Client: The site on this Magnetococcales phosphoribosyltransferase domain-containing protein mixes greasy side chains, charges and exposed strand backbone. How does a minibinder satisfy all three?

Target: MMVRNKQSEPLAEMRPLIDQEHLQSCITEIARMILIDFANGHHSGHSPVIVVAMKSGFMFAADLLKALNQPWPVVFAWPRQDGIPMVIEGETLIRGRDVIVVDALMDSGGSQKRLHAWLMQHHAASVRFAILLHKTVDPSVLVPVFYLGFEVPDVRLVGYGLDEEQEYRGMAAVHTWWQQA

Starting binder: MSEKKYEEATVYQNFVLPYDIPEGMTEEEAREKLVEEARELARRVVERHGLSESLLEEMKEDVQRQFDEFIESGPGDYFMFSLTYPYLRPVPSN

Consultant: Every structure and outcome here is computed, with no lab measurement. Initially, the binder's first strand pairs with the target backbone at G149 and E151, while its second strand covers target L17, I18 and H22. Each candidate mutates the incumbent, the best binder so far, and is compared with it.

Client: What's your verdict on E to R at position 7, N to V at 14 and R to K at 48?

Consultant: A large predicted hindrance. Binder R7 gains a salt bridge with target D37, but valine lacks the amide of N14, the hydrogen bonds to target G149 disappear, and the pose shifts.

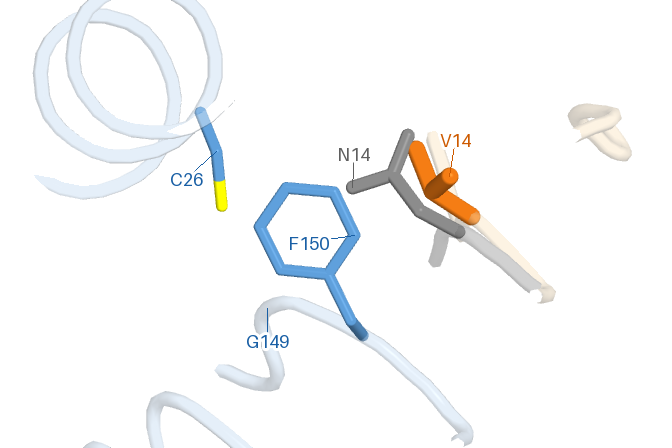
N to V at position 14 beside target C26, G149 and F150, with the old side chain gray, the new orange and the target blue. Here and below, any dashes link polar atoms that lie close in one sampled model; a bond that most other predictions lack is treated as absent in the text.

Client: I'm worried that E to L at position 8, F to Y at 15 and V to I at 16 might wreck binding. Should I be?

Consultant: No, they should enhance it. Binder I16 keeps valine's contacts with target L17, I18, V152 and the E151 backbone, and also reaches F150 and P153. Its extra carbon plausibly fills that hydrophobic patch better, though nothing isolates it. Binder Y15 still rests on target E151, and L8 makes no steady contact. All three carry forward in the new incumbent.

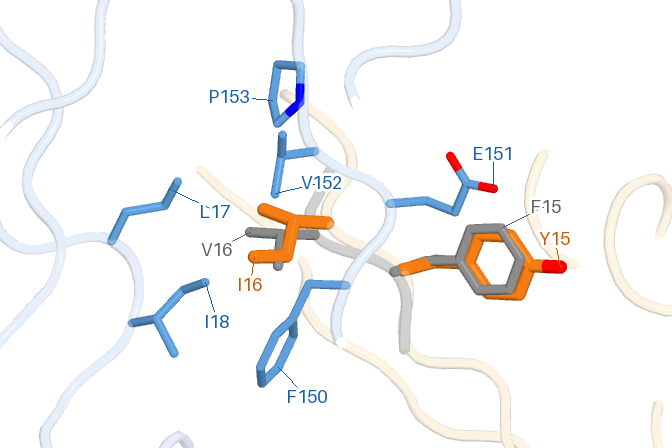
V to I at position 16 and F to Y at 15, with target L17, I18 and F150 to P153.

Client: If we make L to E at position 8, T to L at 10 and Y to V at 12, do we lose affinity?

Consultant: Yes, predicted affinity falls sharply. Binder Y12 lies across target C26, E29 and M33 on a helix, and the shorter valine loses all three. Leucine cannot replace the hydrogen bond from binder T10 to target R32.

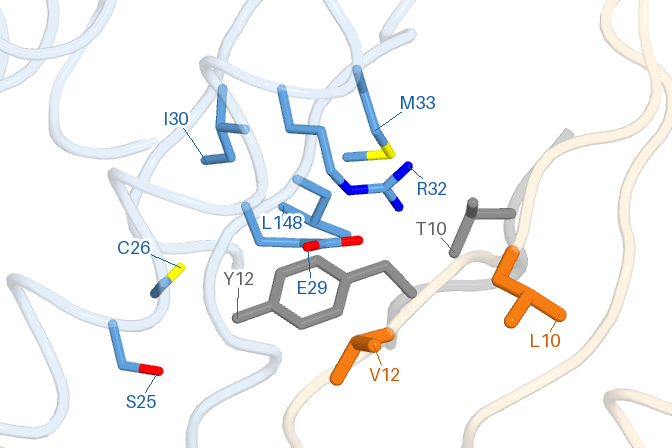
Y to V at position 12 and T to L at 10, near target C26, E29, R32 and M33.

Client: Are Y to L at position 12, P to F at 18 and M to N at 80 a help or a hindrance?

Consultant: A major hindrance, as modelled. Binder F18 adds target V155, but L12 loses the helix. Binder M80 nestles against target I18, H22 and F150, whereas the shorter, polar asparagine only grazes the last two.

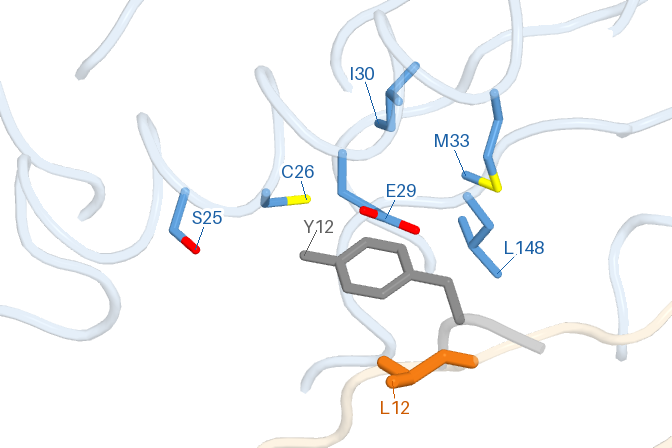
Y to L at position 12, facing target C26, E29 and M33.

Client: Should I worry about T to L at position 10, Y to V at 12 and Y to F at 15?

Consultant: Yes, binding is predicted to worsen greatly. Binder F15 keeps target E151 and adds P139, but L10 and V12 again let go of the helix. That pair now features in two large losses, which casts suspicion on it.

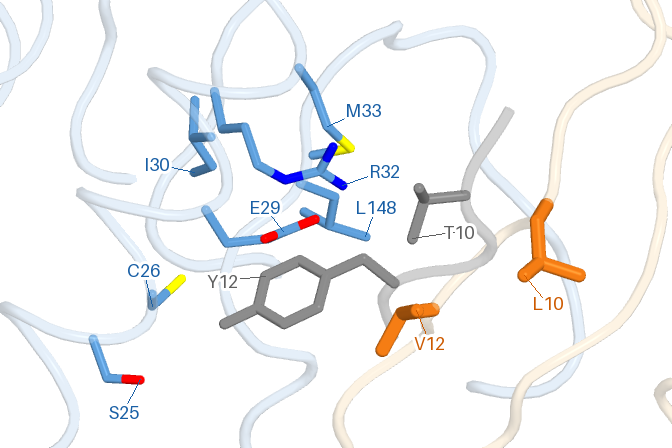
Y to V at position 12 and T to L at 10, beside target C26, E29, R32 and M33.

Client: Do T to S at position 10, N to A at 14 and D to N at 77 cost affinity?

Consultant: Yes, predicted affinity drops. Binder A14 pairs through its backbone but has no side chain able to hydrogen bond with target G149. Binder S10 loses target R32, and neutralizing binder D77 removes a salt bridge to target R15.

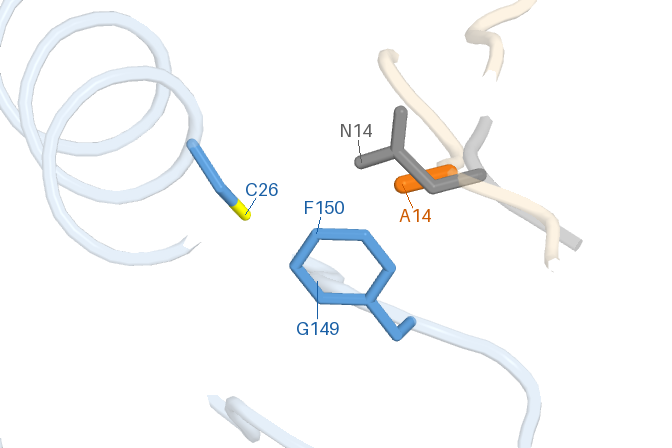
N to A at position 14, with target C26, G149 and F150.

Client: Your verdict on N to I at position 14, M to Y at 80 and P to T at 92?

Consultant: A large hindrance in the prediction. Binder I14 gains target C26 but gives up the side-chain bond to G149. Binder Y80 bonds to the target L17 backbone yet leaves F150, and T92 meets target S126. The pose shifts, so these new contacts may come at the expense of overall fit.

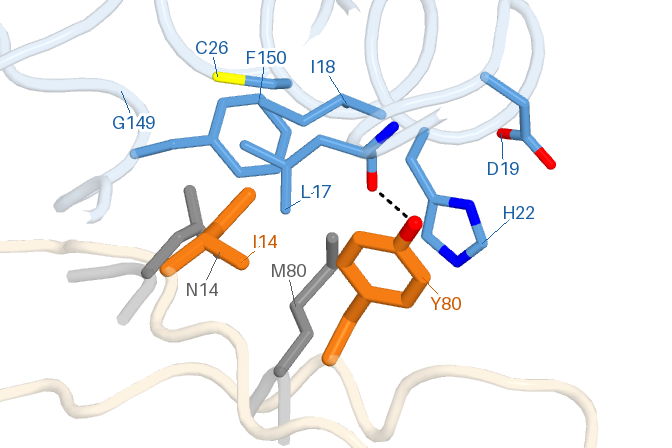
N to I at position 14 and M to Y at 80, among target L17, I18, H22, G149 and F150.

Client: Might N to Q at position 14, D to E at 77 and Y to I at 78 damage binding?

Consultant: Yes, severely, by prediction. No reliable pose emerges, so any cause is inferred. Glutamine and glutamate keep their chemistry but reach farther, perhaps too far. Isoleucine replaces the ring of binder Y78, which covers target L17, P153 and T176.

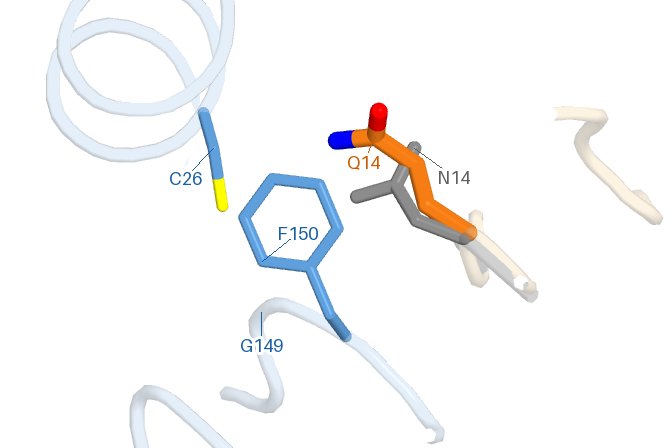
N to Q at position 14, near target C26, G149 and F150.

Client: With Q to K at position 13, N to F at 14 and Y to S at 78, do we lose affinity?

Consultant: Yes, a great deal, as computed. Binder K13 gains a salt bridge to target E151, and F14 reaches target C26 and E29. However, position 14 loses its backbone bond to target E151, and little S78 abandons the patch tyrosine covers.

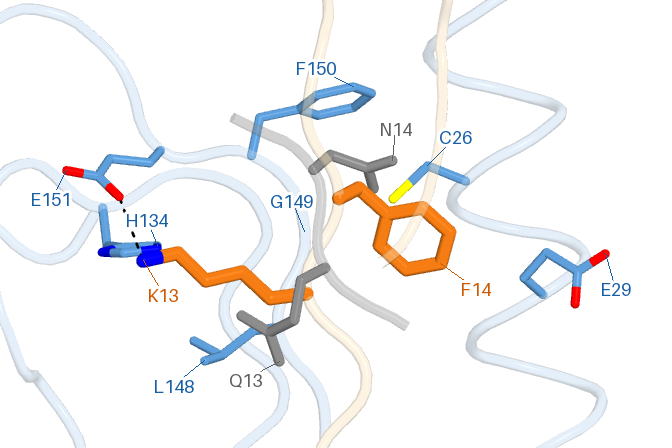
N to F at position 14 and Q to K at 13, with target C26, E29, L148 and E151.

Client: How do you judge N to S at position 14, I to K at 16 and P to Q at 92?

Consultant: A severe predicted hindrance, with no dependable pose. Lysine would bring a charge into the greasy surroundings of binder I16, and serine may be too short to bond as asparagine does.

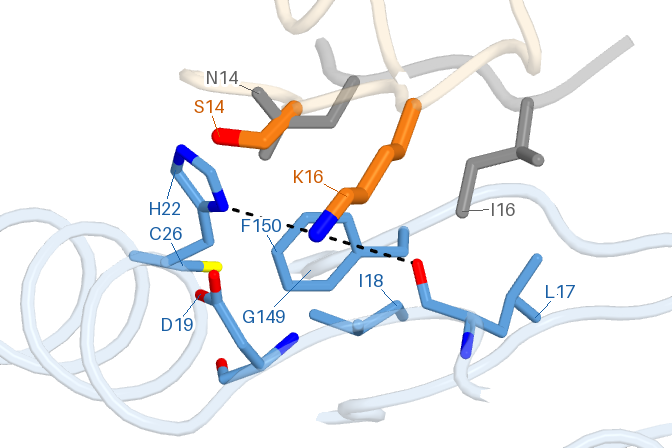
I to K at position 16 and N to S at 14, near target L17, I18, G149 and F150.

Client: Is there cause for concern in E to Y at position 7, Y to V at 12 and D to Y at 77?

Consultant: No, predicted binding stays about the same, and the incumbent remains. Binder V12 again loses the helix, but Y7 swaps target H42 for packing on I36 and a hydrogen bond to D37. Binder Y77 lies against target R15 in place of the salt bridge. These contacts may compensate, so Y12 is not indispensable.

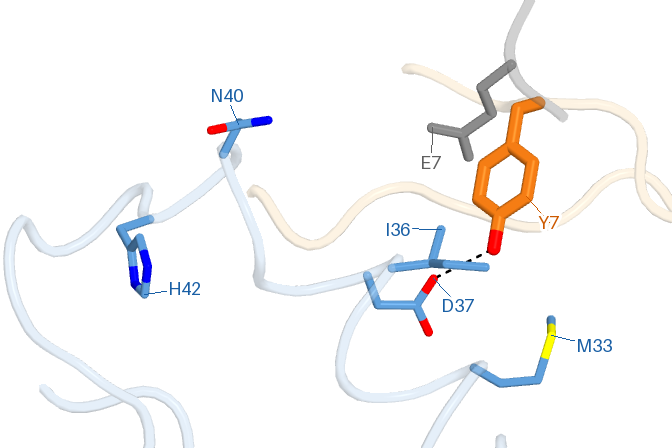
E to Y at position 7, beside target I36, D37 and H42.

Client: Does affinity suffer with E to I at position 7, Y to F at 12 and Y to A at 78?

Consultant: Yes, it is expected to fall. Binder F12 keeps all of tyrosine's helix contacts, which points toward the other mutations. Binder I7 loses the hydrogen bond to target H42, and A78 trades target L17, P153 and T176 for W178 alone.

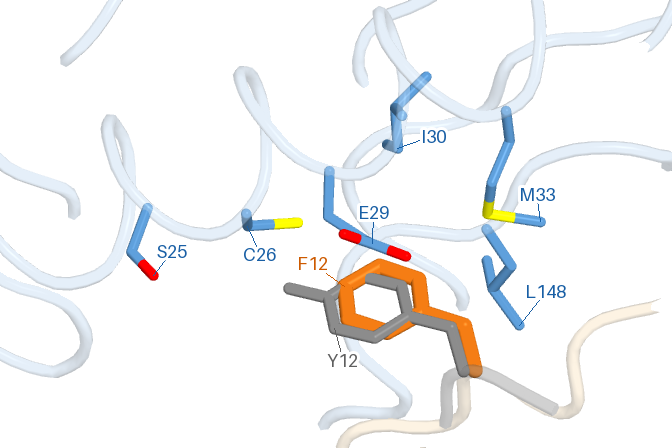
Y to F at position 12, with target C26, E29 and M33.

Client: What about Y to H at position 12, Y to F at 15 and S to L at 73: help, hindrance or neither?

Consultant: A large modelled hindrance. Binder H12, a smaller and more polar ring, only brushes target E29 and L148, and the pose shifts. Binder F15 keeps target E151, while position 73 has no steady contact either way.

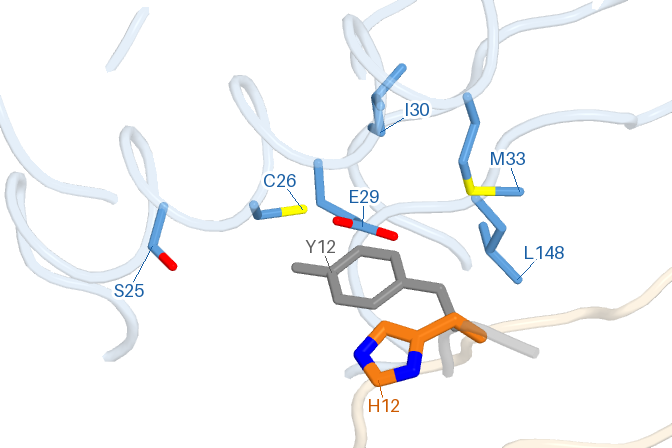
Y to H at position 12, near target C26, E29, M33 and L148.

Client: I'm uneasy about N to K at position 14, I to F at 16 and Y to L at 78. Should I be?

Consultant: Yes, predicted binding is far worse, and the pose is uncertain. Phenylalanine is hydrophobic but may be too bulky for position 16. The binder also gives up the N14 amide and Y78 ring, so blame cannot be assigned.

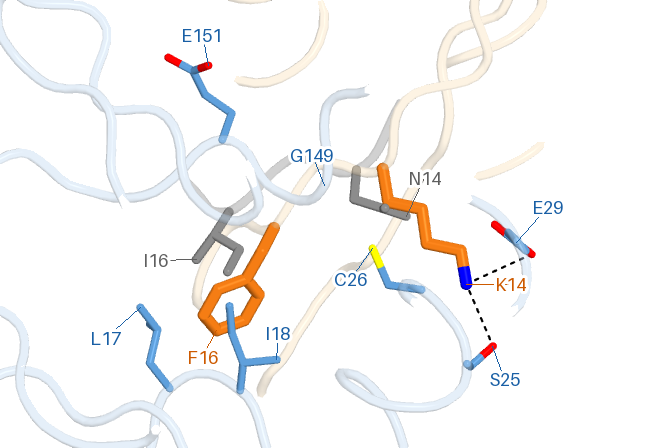
I to F at position 16 and N to K at 14, among target L17, I18, G149 and E151.

Client: If we make E to I at position 7, N to D at 14 and I to R at 16, does affinity drop?

Consultant: Yes, steeply in the model, which finds no trustworthy pose. Aspartate resembles asparagine in shape but cannot donate a side-chain hydrogen bond to the target G149 backbone. Arginine would put a charge against hydrophobic residues.

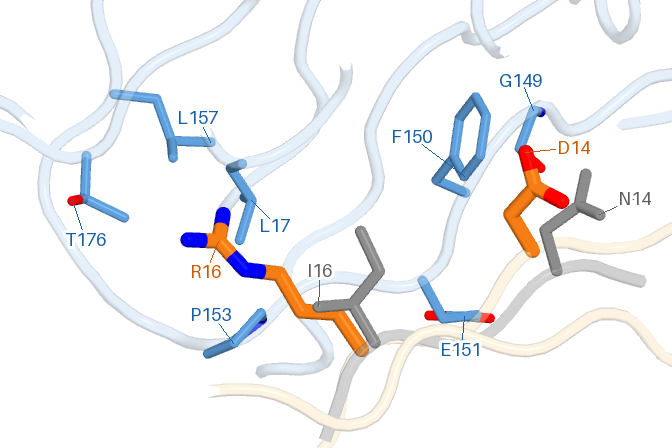
I to R at position 16 and N to D at 14, overlaid on the incumbent's pose near target L17, G149, F150 and P153.

Client: Your verdict on E to V at position 7, I to R at 16 and R to Q at 89?

Consultant: A large predicted hindrance, again without a settled pose. Binder N14 is retained this time, which strengthens the suspicion of a charge at 16. Still, glutamine also forfeits the salt bridge from binder R89 to target D37.

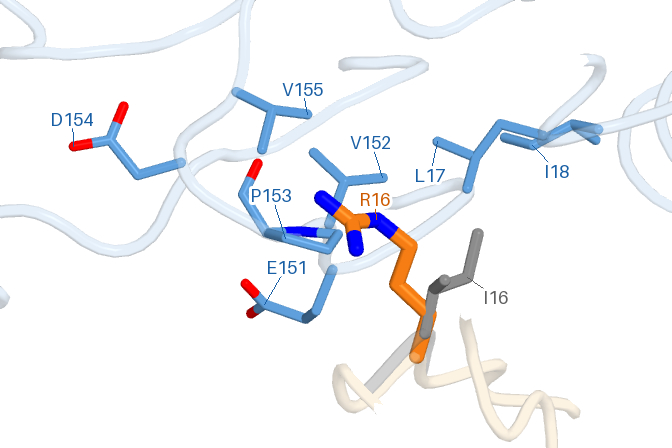
I to R at position 16, overlaid on the incumbent's pose near target L17, I18, V152 and P153.

Client: Could Y to A at position 12, Y to F at 15 and Y to F at 85 harm binding?

Consultant: Yes, the predicted loss is large. Binder F15 keeps target E151, and position 85 makes no steady contact. Binder A12 loses the helix with no new contacts to compensate, the likeliest explanation.

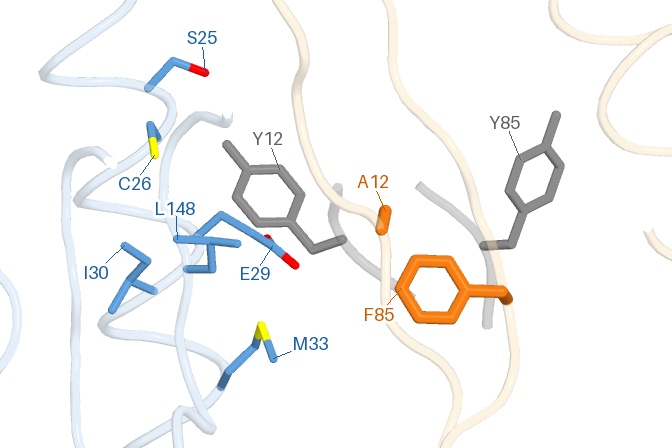
Y to A at position 12 and Y to F at 85, with target C26, E29 and M33.

Client: Do we lose affinity with L to K at position 41, S to H at 82 and P to E at 86?

Consultant: No, we are predicted to gain it. Binder L41 has no steady contact, but lysine reaches from the first helix to form a salt bridge with target E151. That plausibly helps, though binder H82 and E86, neither in steady contact, could act indirectly. Elsewhere, binder E7 pairs with target R128 and N14 regains its backbone pairing with target G149, while T10 loses target R32 and Y12 keeps only target E29. All three mutations carry forward.

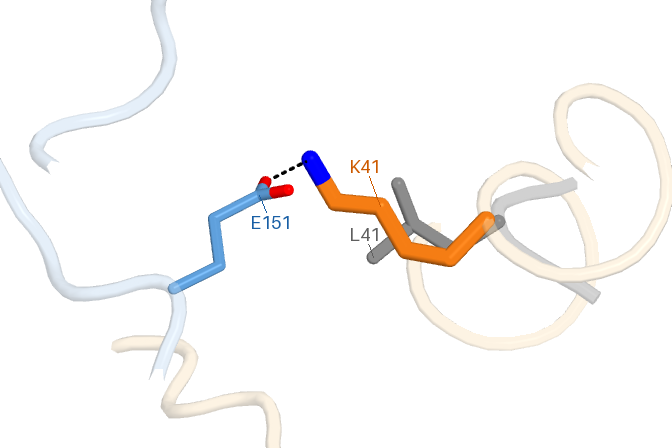
L to K at position 41, with target E151.

Client: Which design is best overall?

Consultant: That one, predicted to bind far better than the start, with a confidently modelled interface. It carries L8, Y15, I16, K41, H82 and E86.

Final binder: MSEKKYELATVYQNYILPYDIPEGMTEEEAREKLVEEAREKARRVVERHGLSESLLEEMKEDVQRQFDEFIESGPGDYFMFHLTYEYLRPVPSN

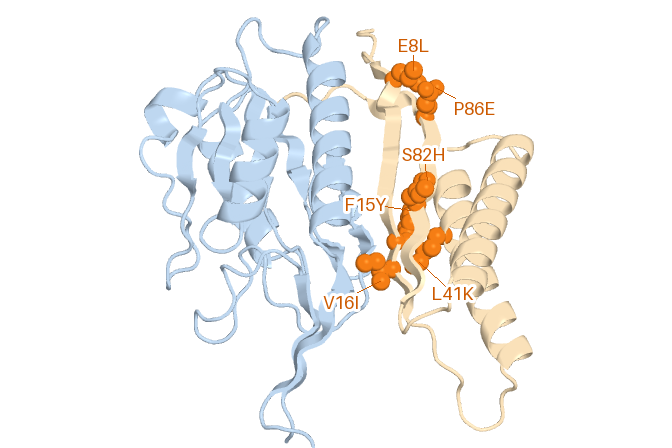
The final complex, target pale blue and binder pale orange, with side chains that differ from the start as orange spheres.

Client: So what does this target want?

Consultant: The predictions favor a strand paired with target G149 and E151, with asparagine at binder position 14 adding a side-chain bond and isoleucine at 16 filling the hydrophobic patch. They favor tyrosine at 78 over target L17 and P153, methionine at 80 against target I18, H22 and F150, and usually a large aromatic at 12 on the helix. Around that core, binder K41, D77 and R89 complement target E151, R15 and D37.

Although mutations always come in groups, the predictions argue against replacing N14, putting charge or a bulky ring at 16, shrinking 78, or shrinking 12 without compensating contacts.